An arginine closes the target chain, at the tip of a short strand that lies alongside hydrophobic, lysine-rich helices. The target was large ribosomal subunit protein eL18 from a Candidatus Bathyarchaeota archaeon, and the binder was a 67-residue miniprotein. Nothing was measured at the bench: every structure and binding effect here is a computational prediction.

Target sequence: MRRTGPTNIYTRKLIDLLKKKYRKCGAKIWKITADLLEYPRRKRIEVNVGKISRIYDNLKIKPKILVVPGVVLGHGDIKNPVIVAALKFTKKAKEKIESSGGRCLSLYDAVEINPDGSNTIILR

Starting binder: QDYIIKKFNSEEEMLKFIKEKDFPKDWPVLTIPEKDGYFVISFNGELPEEAKKELKELGLGDYFENQ

Predicted complex (target, then binder):
């Protein structure tokens, strides 16, 4: 199935990598992430750090990596050390996440660290 | 009802739901793949007890249930 609409070459290569990882390892999370990244521009996913913080606080079992298939923005507060993987982070988002002891991963880094996708959830 | 909880047997059905569903503005949308399906959860604020009970019946209680 082929998504229509423009996607830059870097994002296309990432999507192909994620789908390949699913085919090789069976990691459902990476295929879902790839499919969500293929959204048209008018529906691009953006998530503020405040939303990440609220969801993390609601989870009894904390994910190893919390995946955002889009851009993480800097509005709101985050106090827990959350490892977040996303397509992109604004400067403010990165500062807030790292200031709380968390990490900002590229989706490429996340796949390298956690290729089987264990203990990972997607937030949008 | 102030939450959405859905289980799908296939990724294709789940993605169609996510792409077509008009989720309330600013509600987080969680996607959790499991061995026996794909779960989509969306809610505002704290998850109500009714929703936690529903998740437990669906096999996801561990994610949101207190000790």

In the starting model, the binder's second strand paired with the target's terminal strand, making backbone hydrogen bonds to Ile122 and Arg124. The binder's first helix lay against target Lys31, Ile32, Asp35, Leu36 and Tyr39, and its third helix met the target loop from Leu59 to Ile61. All mutations were made in the binder, each mutant being built on and compared with the incumbent, the best design so far.

Consider M14Q+G45M, which was predicted to worsen binding greatly. Met14, in the first helix, had packed against target Ile32, whereas the polar glutamine only grazed it. At loop position 45, glycine had hardly reached target Asn58, and methionine now rested on target Arg54. Lost hydrophobic cover or lost glycine flexibility could have been the cost, but the two were not separated.

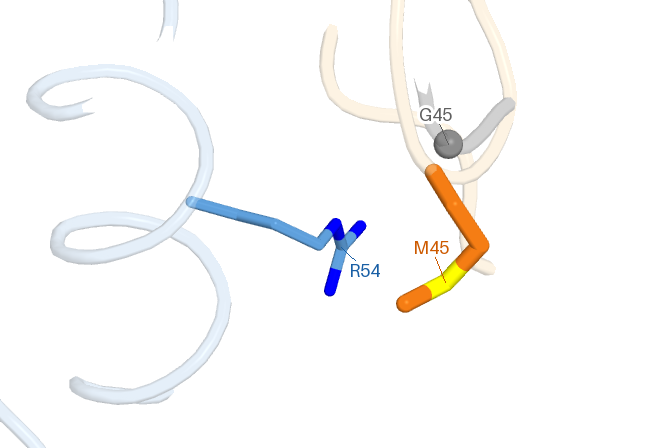
G45M beside target Arg54, with the old side chain in gray, the new one in orange and target residues in blue. Throughout, dashed lines are the polar contacts of just the one model drawn; the text counts only contacts that most of the models share.

The entry for Q67W read: predicted to be an equivalent binder. The terminal glutamine had leaned on target Lys60. Tryptophan instead lay on target Ile55 and Asn58 and hydrogen-bonded to the Asn58 backbone, while binder Asn66 took over at Lys60. However, binder Phe43 lost target Ile55 and binder Phe64 lost target Leu59, so gains and losses probably cancelled. The starting design remained the incumbent.

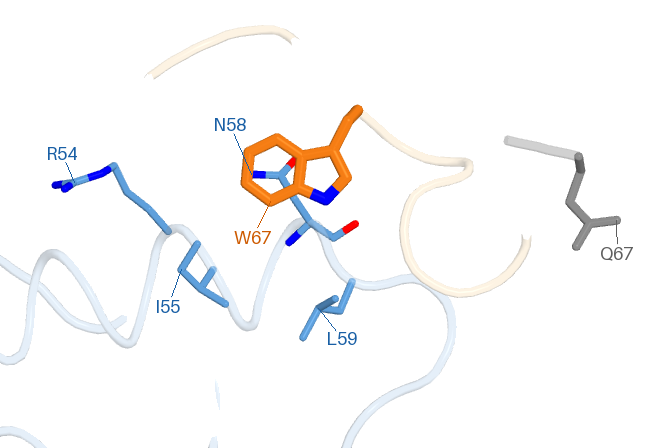
Q67W with target Arg54, Ile55, Asn58 and Leu59, the old binder laid onto the new pose.

Honestly, P33Y looked like a step backward in the prediction. Pro33, in the pairing strand, had nestled among target Lys28, Ile29 and Ile32. The mutant docked differently, with the tyrosine against target Arg124. The compact proline ring apparently suited that helical surface in a way tyrosine did not.

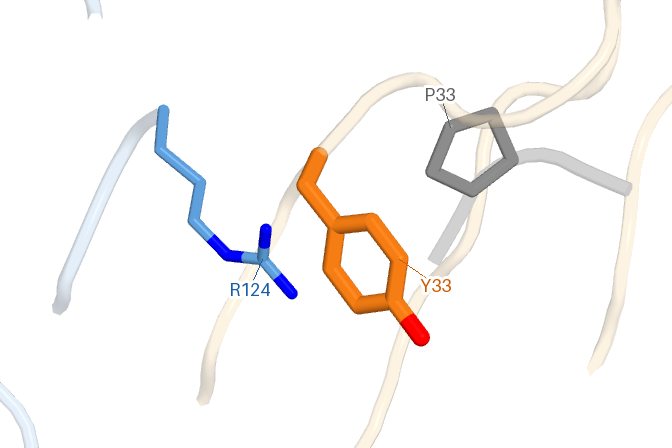
P33Y with target Arg124, the old binder laid onto the new pose.

Relative to the incumbent, P33A+Y63F was computed to disfavor complex formation strongly. The binder again shifted, placing Ala33 on target Arg124. In the third helix, Tyr63 had packed on target Leu59 and made a backbone hydrogen bond to Lys60, but phenylalanine held no lasting contact. Since the whole pose had moved, this could not be blamed on the missing hydroxyl.

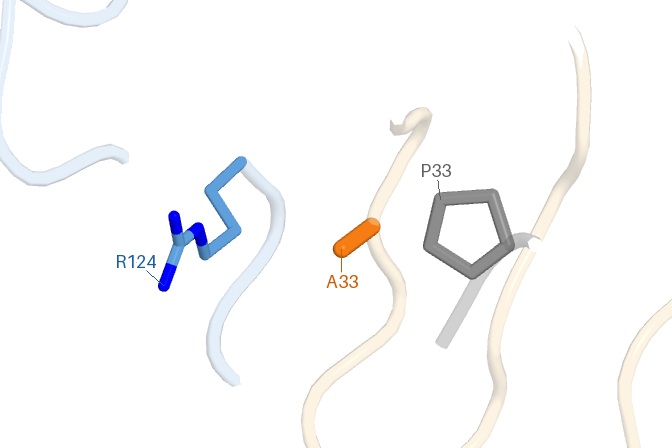
P33A with target Arg124, the old binder laid onto the new pose.

The predicted affinity class for Y63W was improved. Tryptophan kept the tyrosine's contacts with target Leu59 and Lys60, extended over target Ile61, Pro63, Asn119 and Ile121, and added a backbone hydrogen bond to Ile61. Binder Gly45 and Leu47 also gained hydrogen bonds from their backbones to target Asn58. The larger indole seemed to fill a mostly hydrophobic space between the target's loop and terminal strand. This mutant became the incumbent.

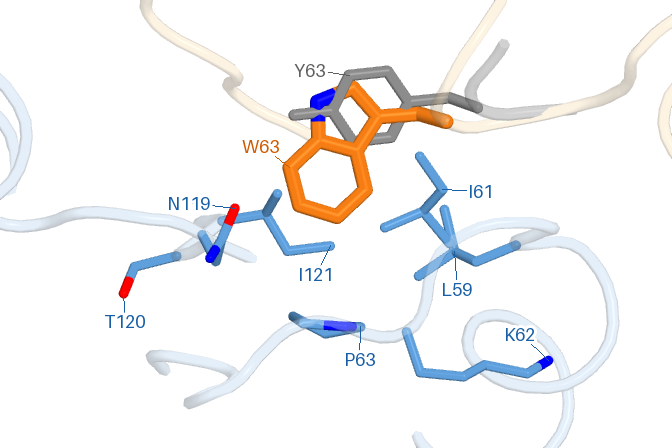
Y63W among target Leu59, Ile61, Lys62, Pro63, Asn119, Thr120 and Ile121.

Next came T31S+I32Y, which was expected to weaken binding sharply. Both positions lay in the pairing strand. Serine kept the backbone bond to target Ile122 but, lacking threonine's methyl group, no longer packed on target Ile32. Tyrosine met target Ile121 as isoleucine had, and binder Glu34 lost its backbone bond to target Lys28. Poorer side-chain fit was a plausible cause, though neither mutation was tested alone.

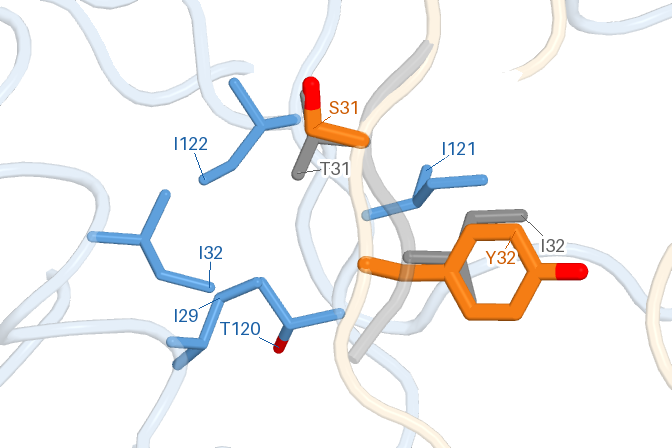
T31S+I32Y with target Ile29, Ile32, Thr120, Ile121 and Ile122.

For P33D, the computed verdict was a severely impaired binder. The proline's packing on target Lys28, Ile29 and Ile32 disappeared, and in a changed pose the aspartate formed a salt bridge with target Arg124. An attractive charge pair evidently did not make up for leaving the original arrangement.

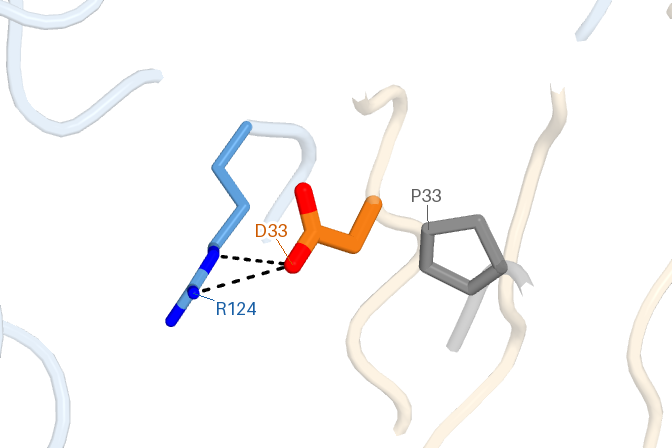
P33D with target Arg124, the old binder laid onto the new pose.

E11R+F64L looked, in the model, like a long step backward. No reliable pose emerged, so only the old contacts could be read. Glu11, in the first helix, had formed a salt bridge with target Lys31 and packed on target Ile32, while Phe64 had packed on target Leu59. Arginine might repel that lysine despite the nearby target Asp35, and leucine offers less surface than phenylalanine. Either could have mattered.

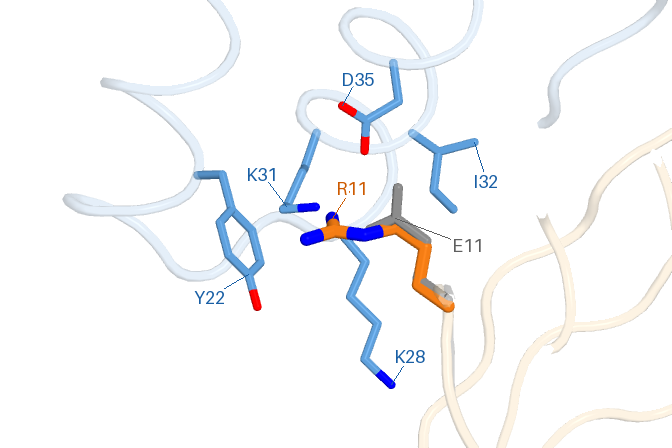
E11R with target Tyr22, Lys28, Lys31, Ile32 and Asp35, the mutant laid onto the earlier design's pose.

Against the incumbent, K35Q was predicted to leave complex formation essentially unaffected. Lysine and glutamine at this loop position both merely brushed target Lys28. Removing a positive charge so marginal to the interface seemed to matter little, and the mutation was not kept.

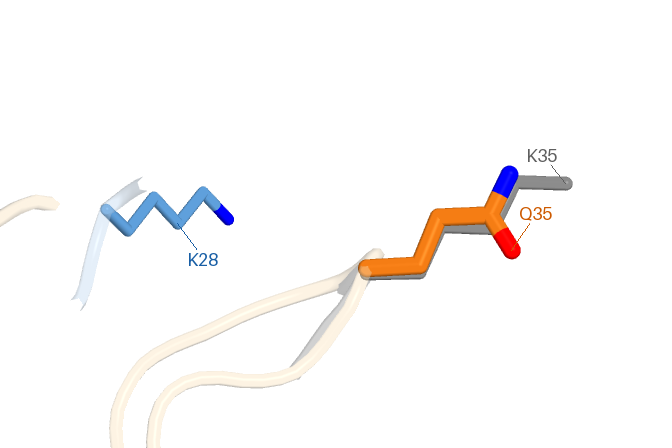
K35Q beside target Lys28.

E11L+L30F fell into the heavily compromised class of predicted affinity. The mutant could not be placed with confidence. Leucine at position 11 could not form the salt bridge to target Lys31. Leu30, in the pairing strand, had sat against target Ile55 and Leu123, where a rigid phenyl ring might fit poorly. Without a dependable structure, both explanations stayed tentative.

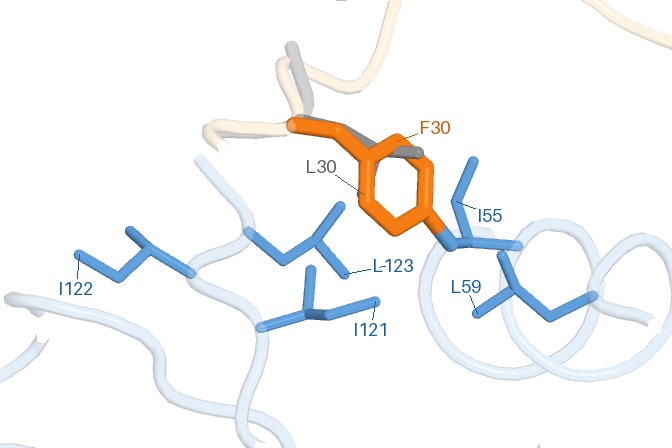
L30F with target Ile55, Leu59, Ile121, Ile122 and Leu123.

Consider P33R+K35E, which was modelled to worsen binding greatly. The pose changed, Arg33 lay against the like-charged target Arg124, and Glu35 lost even the lysine's slight touch on target Lys28. Repulsion may have contributed, but aromatic, small, acidic and basic replacements at position 33 had all accompanied a displaced binder. Loss of proline was the common factor.

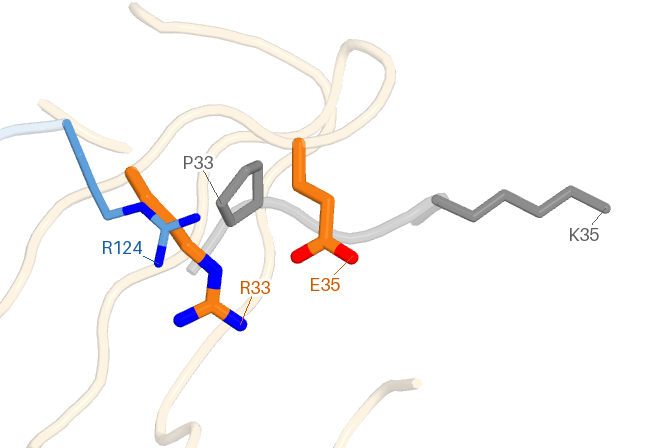
P33R+K35E with target Arg124, the old binder laid onto the new pose.

The entry for M14Q+K19A read: predicted to be a much poorer binder. Gln14 again scarcely reached target Ile32, while Ala19, also in the first helix, still touched target Tyr39. Binder Glu11 lost its packing on target Lys31, Thr31 lost target Ile32, and Glu34 exchanged its bond to target Lys28 for one to the Asn119 backbone. Binder Ile18 and Pro33 picked up target Arg124 and Ile122, respectively. A loosened hold around target Ile32 was a reasonable inference, although M14Q was never isolated.

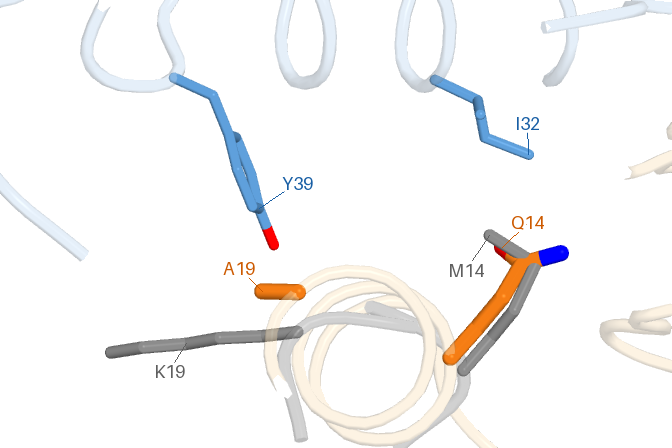
M14Q+K19A with target Ile32 and Tyr39.

Frankly, the prediction for L30F+W63S looked like a major setback. No trustworthy pose was found. Serine was too small to reproduce the tryptophan's broad packing from target Leu59 to Ile121, and phenylalanine again replaced the leucine against target Ile55 and Leu123. Their separate costs were unknown.

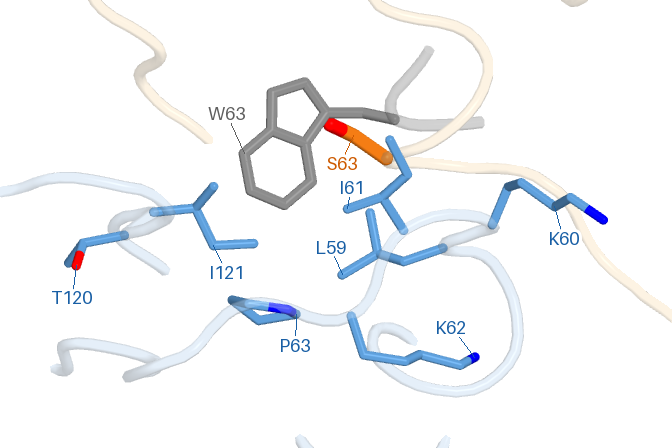
W63S with target Leu59, Lys60, Ile61, Lys62, Pro63, Thr120 and Ile121, the mutant laid onto the earlier design's pose.

Relative to the incumbent, K19Y+L30Y was computed to disfavor the complex markedly. Tyr19 kept the contact with target Tyr39. Tyr30 retained target Ile55 but traded Leu123 for Leu59 and hydrogen-bonded to target Asn58. Around it, binder Pro28 lost target Lys51, Phe43 lost target Ile55, and Gly45 lost its bond to target Asn58. This suggested that an aromatic ring at position 30 crowded its neighbors, consistent with the L30F mutants, though each carried a second mutation.

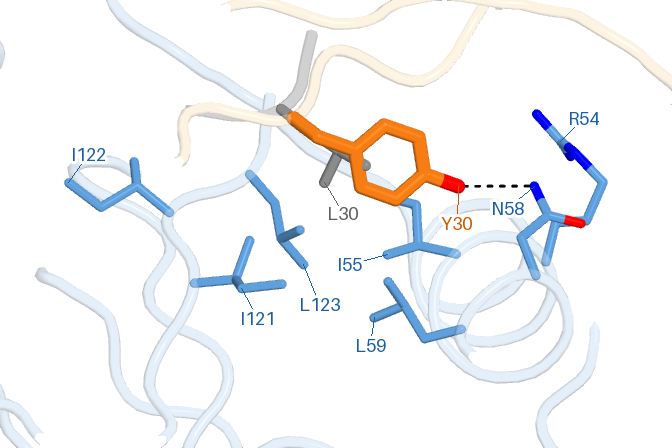
L30Y with target Arg54, Ile55, Asn58, Leu59, Ile121, Ile122 and Leu123.

The predicted affinity class for V29I+T31L was improved. Both strand residues kept their backbone bonds, to target Arg124 and Ile122 respectively. Ile29 packed on Arg124 as valine had, while Leu31 packed on Ile122 in place of threonine's contact with target Ile32. Binder Lys35 gained a backbone bond to target Lys28, and Lys19 let go of target Tyr39. More hydrophobic bulk along the paired strands probably helped, but the credit belonged to the pair. Both mutations joined Y63W in the new incumbent.

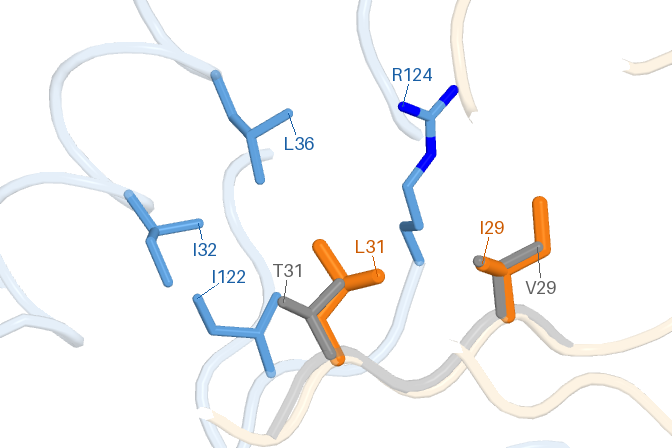
V29I+T31L with target Ile32, Leu36, Ile122 and Arg124.

Consider E11D+P28Y, which was predicted to weaken binding substantially. The shorter aspartate kept the salt bridge to target Lys31 and stayed near the like-charged Asp35, but no longer packed on target Ile32. In the loop before the pairing strand, Tyr28 kept proline's contacts with target Lys51 and Ile55 and added packing and a hydrogen bond to Arg54. Binder Trp27 gained a backbone bond to target Lys51, while Lys35 lost its bond to target Lys28. The contacts did not readily explain so large a drop, though lost proline rigidity or reduced cover of target Ile32 may have contributed.

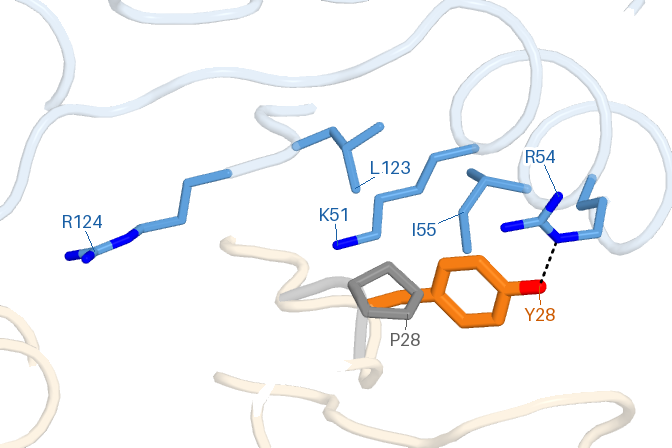
P28Y with target Lys51, Arg54, Ile55, Leu123 and Arg124.

The best design overall carried V29I+T31L+Y63W. It was predicted to bind far better than the start, and its interface was modelled with confidence.

Final binder: QDYIIKKFNSEEEMLKFIKEKDFPKDWPILLIPEKDGYFVISFNGELPEEAKKELKELGLGDWFENQ

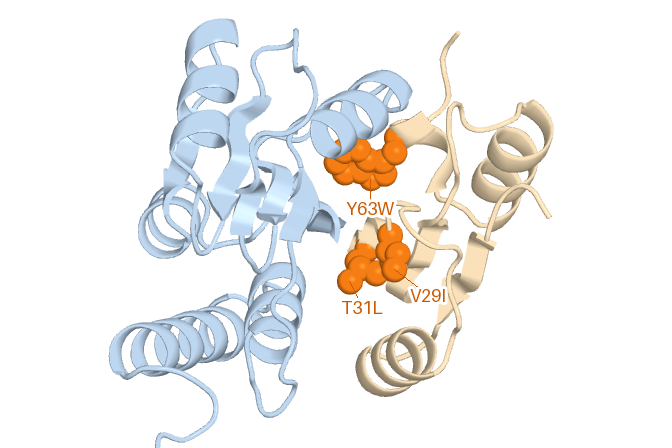
The whole final complex, with the target in pale blue, the binder in pale orange and side chains that differ from the start as orange spheres.

The predictions favored a binder strand paired with target Ile122 and Arg124 and lined with aliphatic side chains: isoleucine at 29, leucine at 30 and 31, and isoleucine at 32. The clearest single-position preferences were proline at binder position 33, against target Lys28, Ile29 and Ile32, and tryptophan at 63, spanning the target's Leu59 loop and Ile121. On the evidence of paired mutations only, they also favored keeping binder Glu11 for target Lys31, Met14 for target Ile32, and Pro28 for target Lys51 and Ile55. Binder positions 35 and 67 each tolerated the one change tested alone.

The predictions argued against replacing Pro33 and, less directly, against aromatics at 30 or 32 and small polar residues at 31 or 63. New salt bridges or hydrogen bonds brought no predicted gain where they came at the expense of the hydrophobic fit around the paired strands.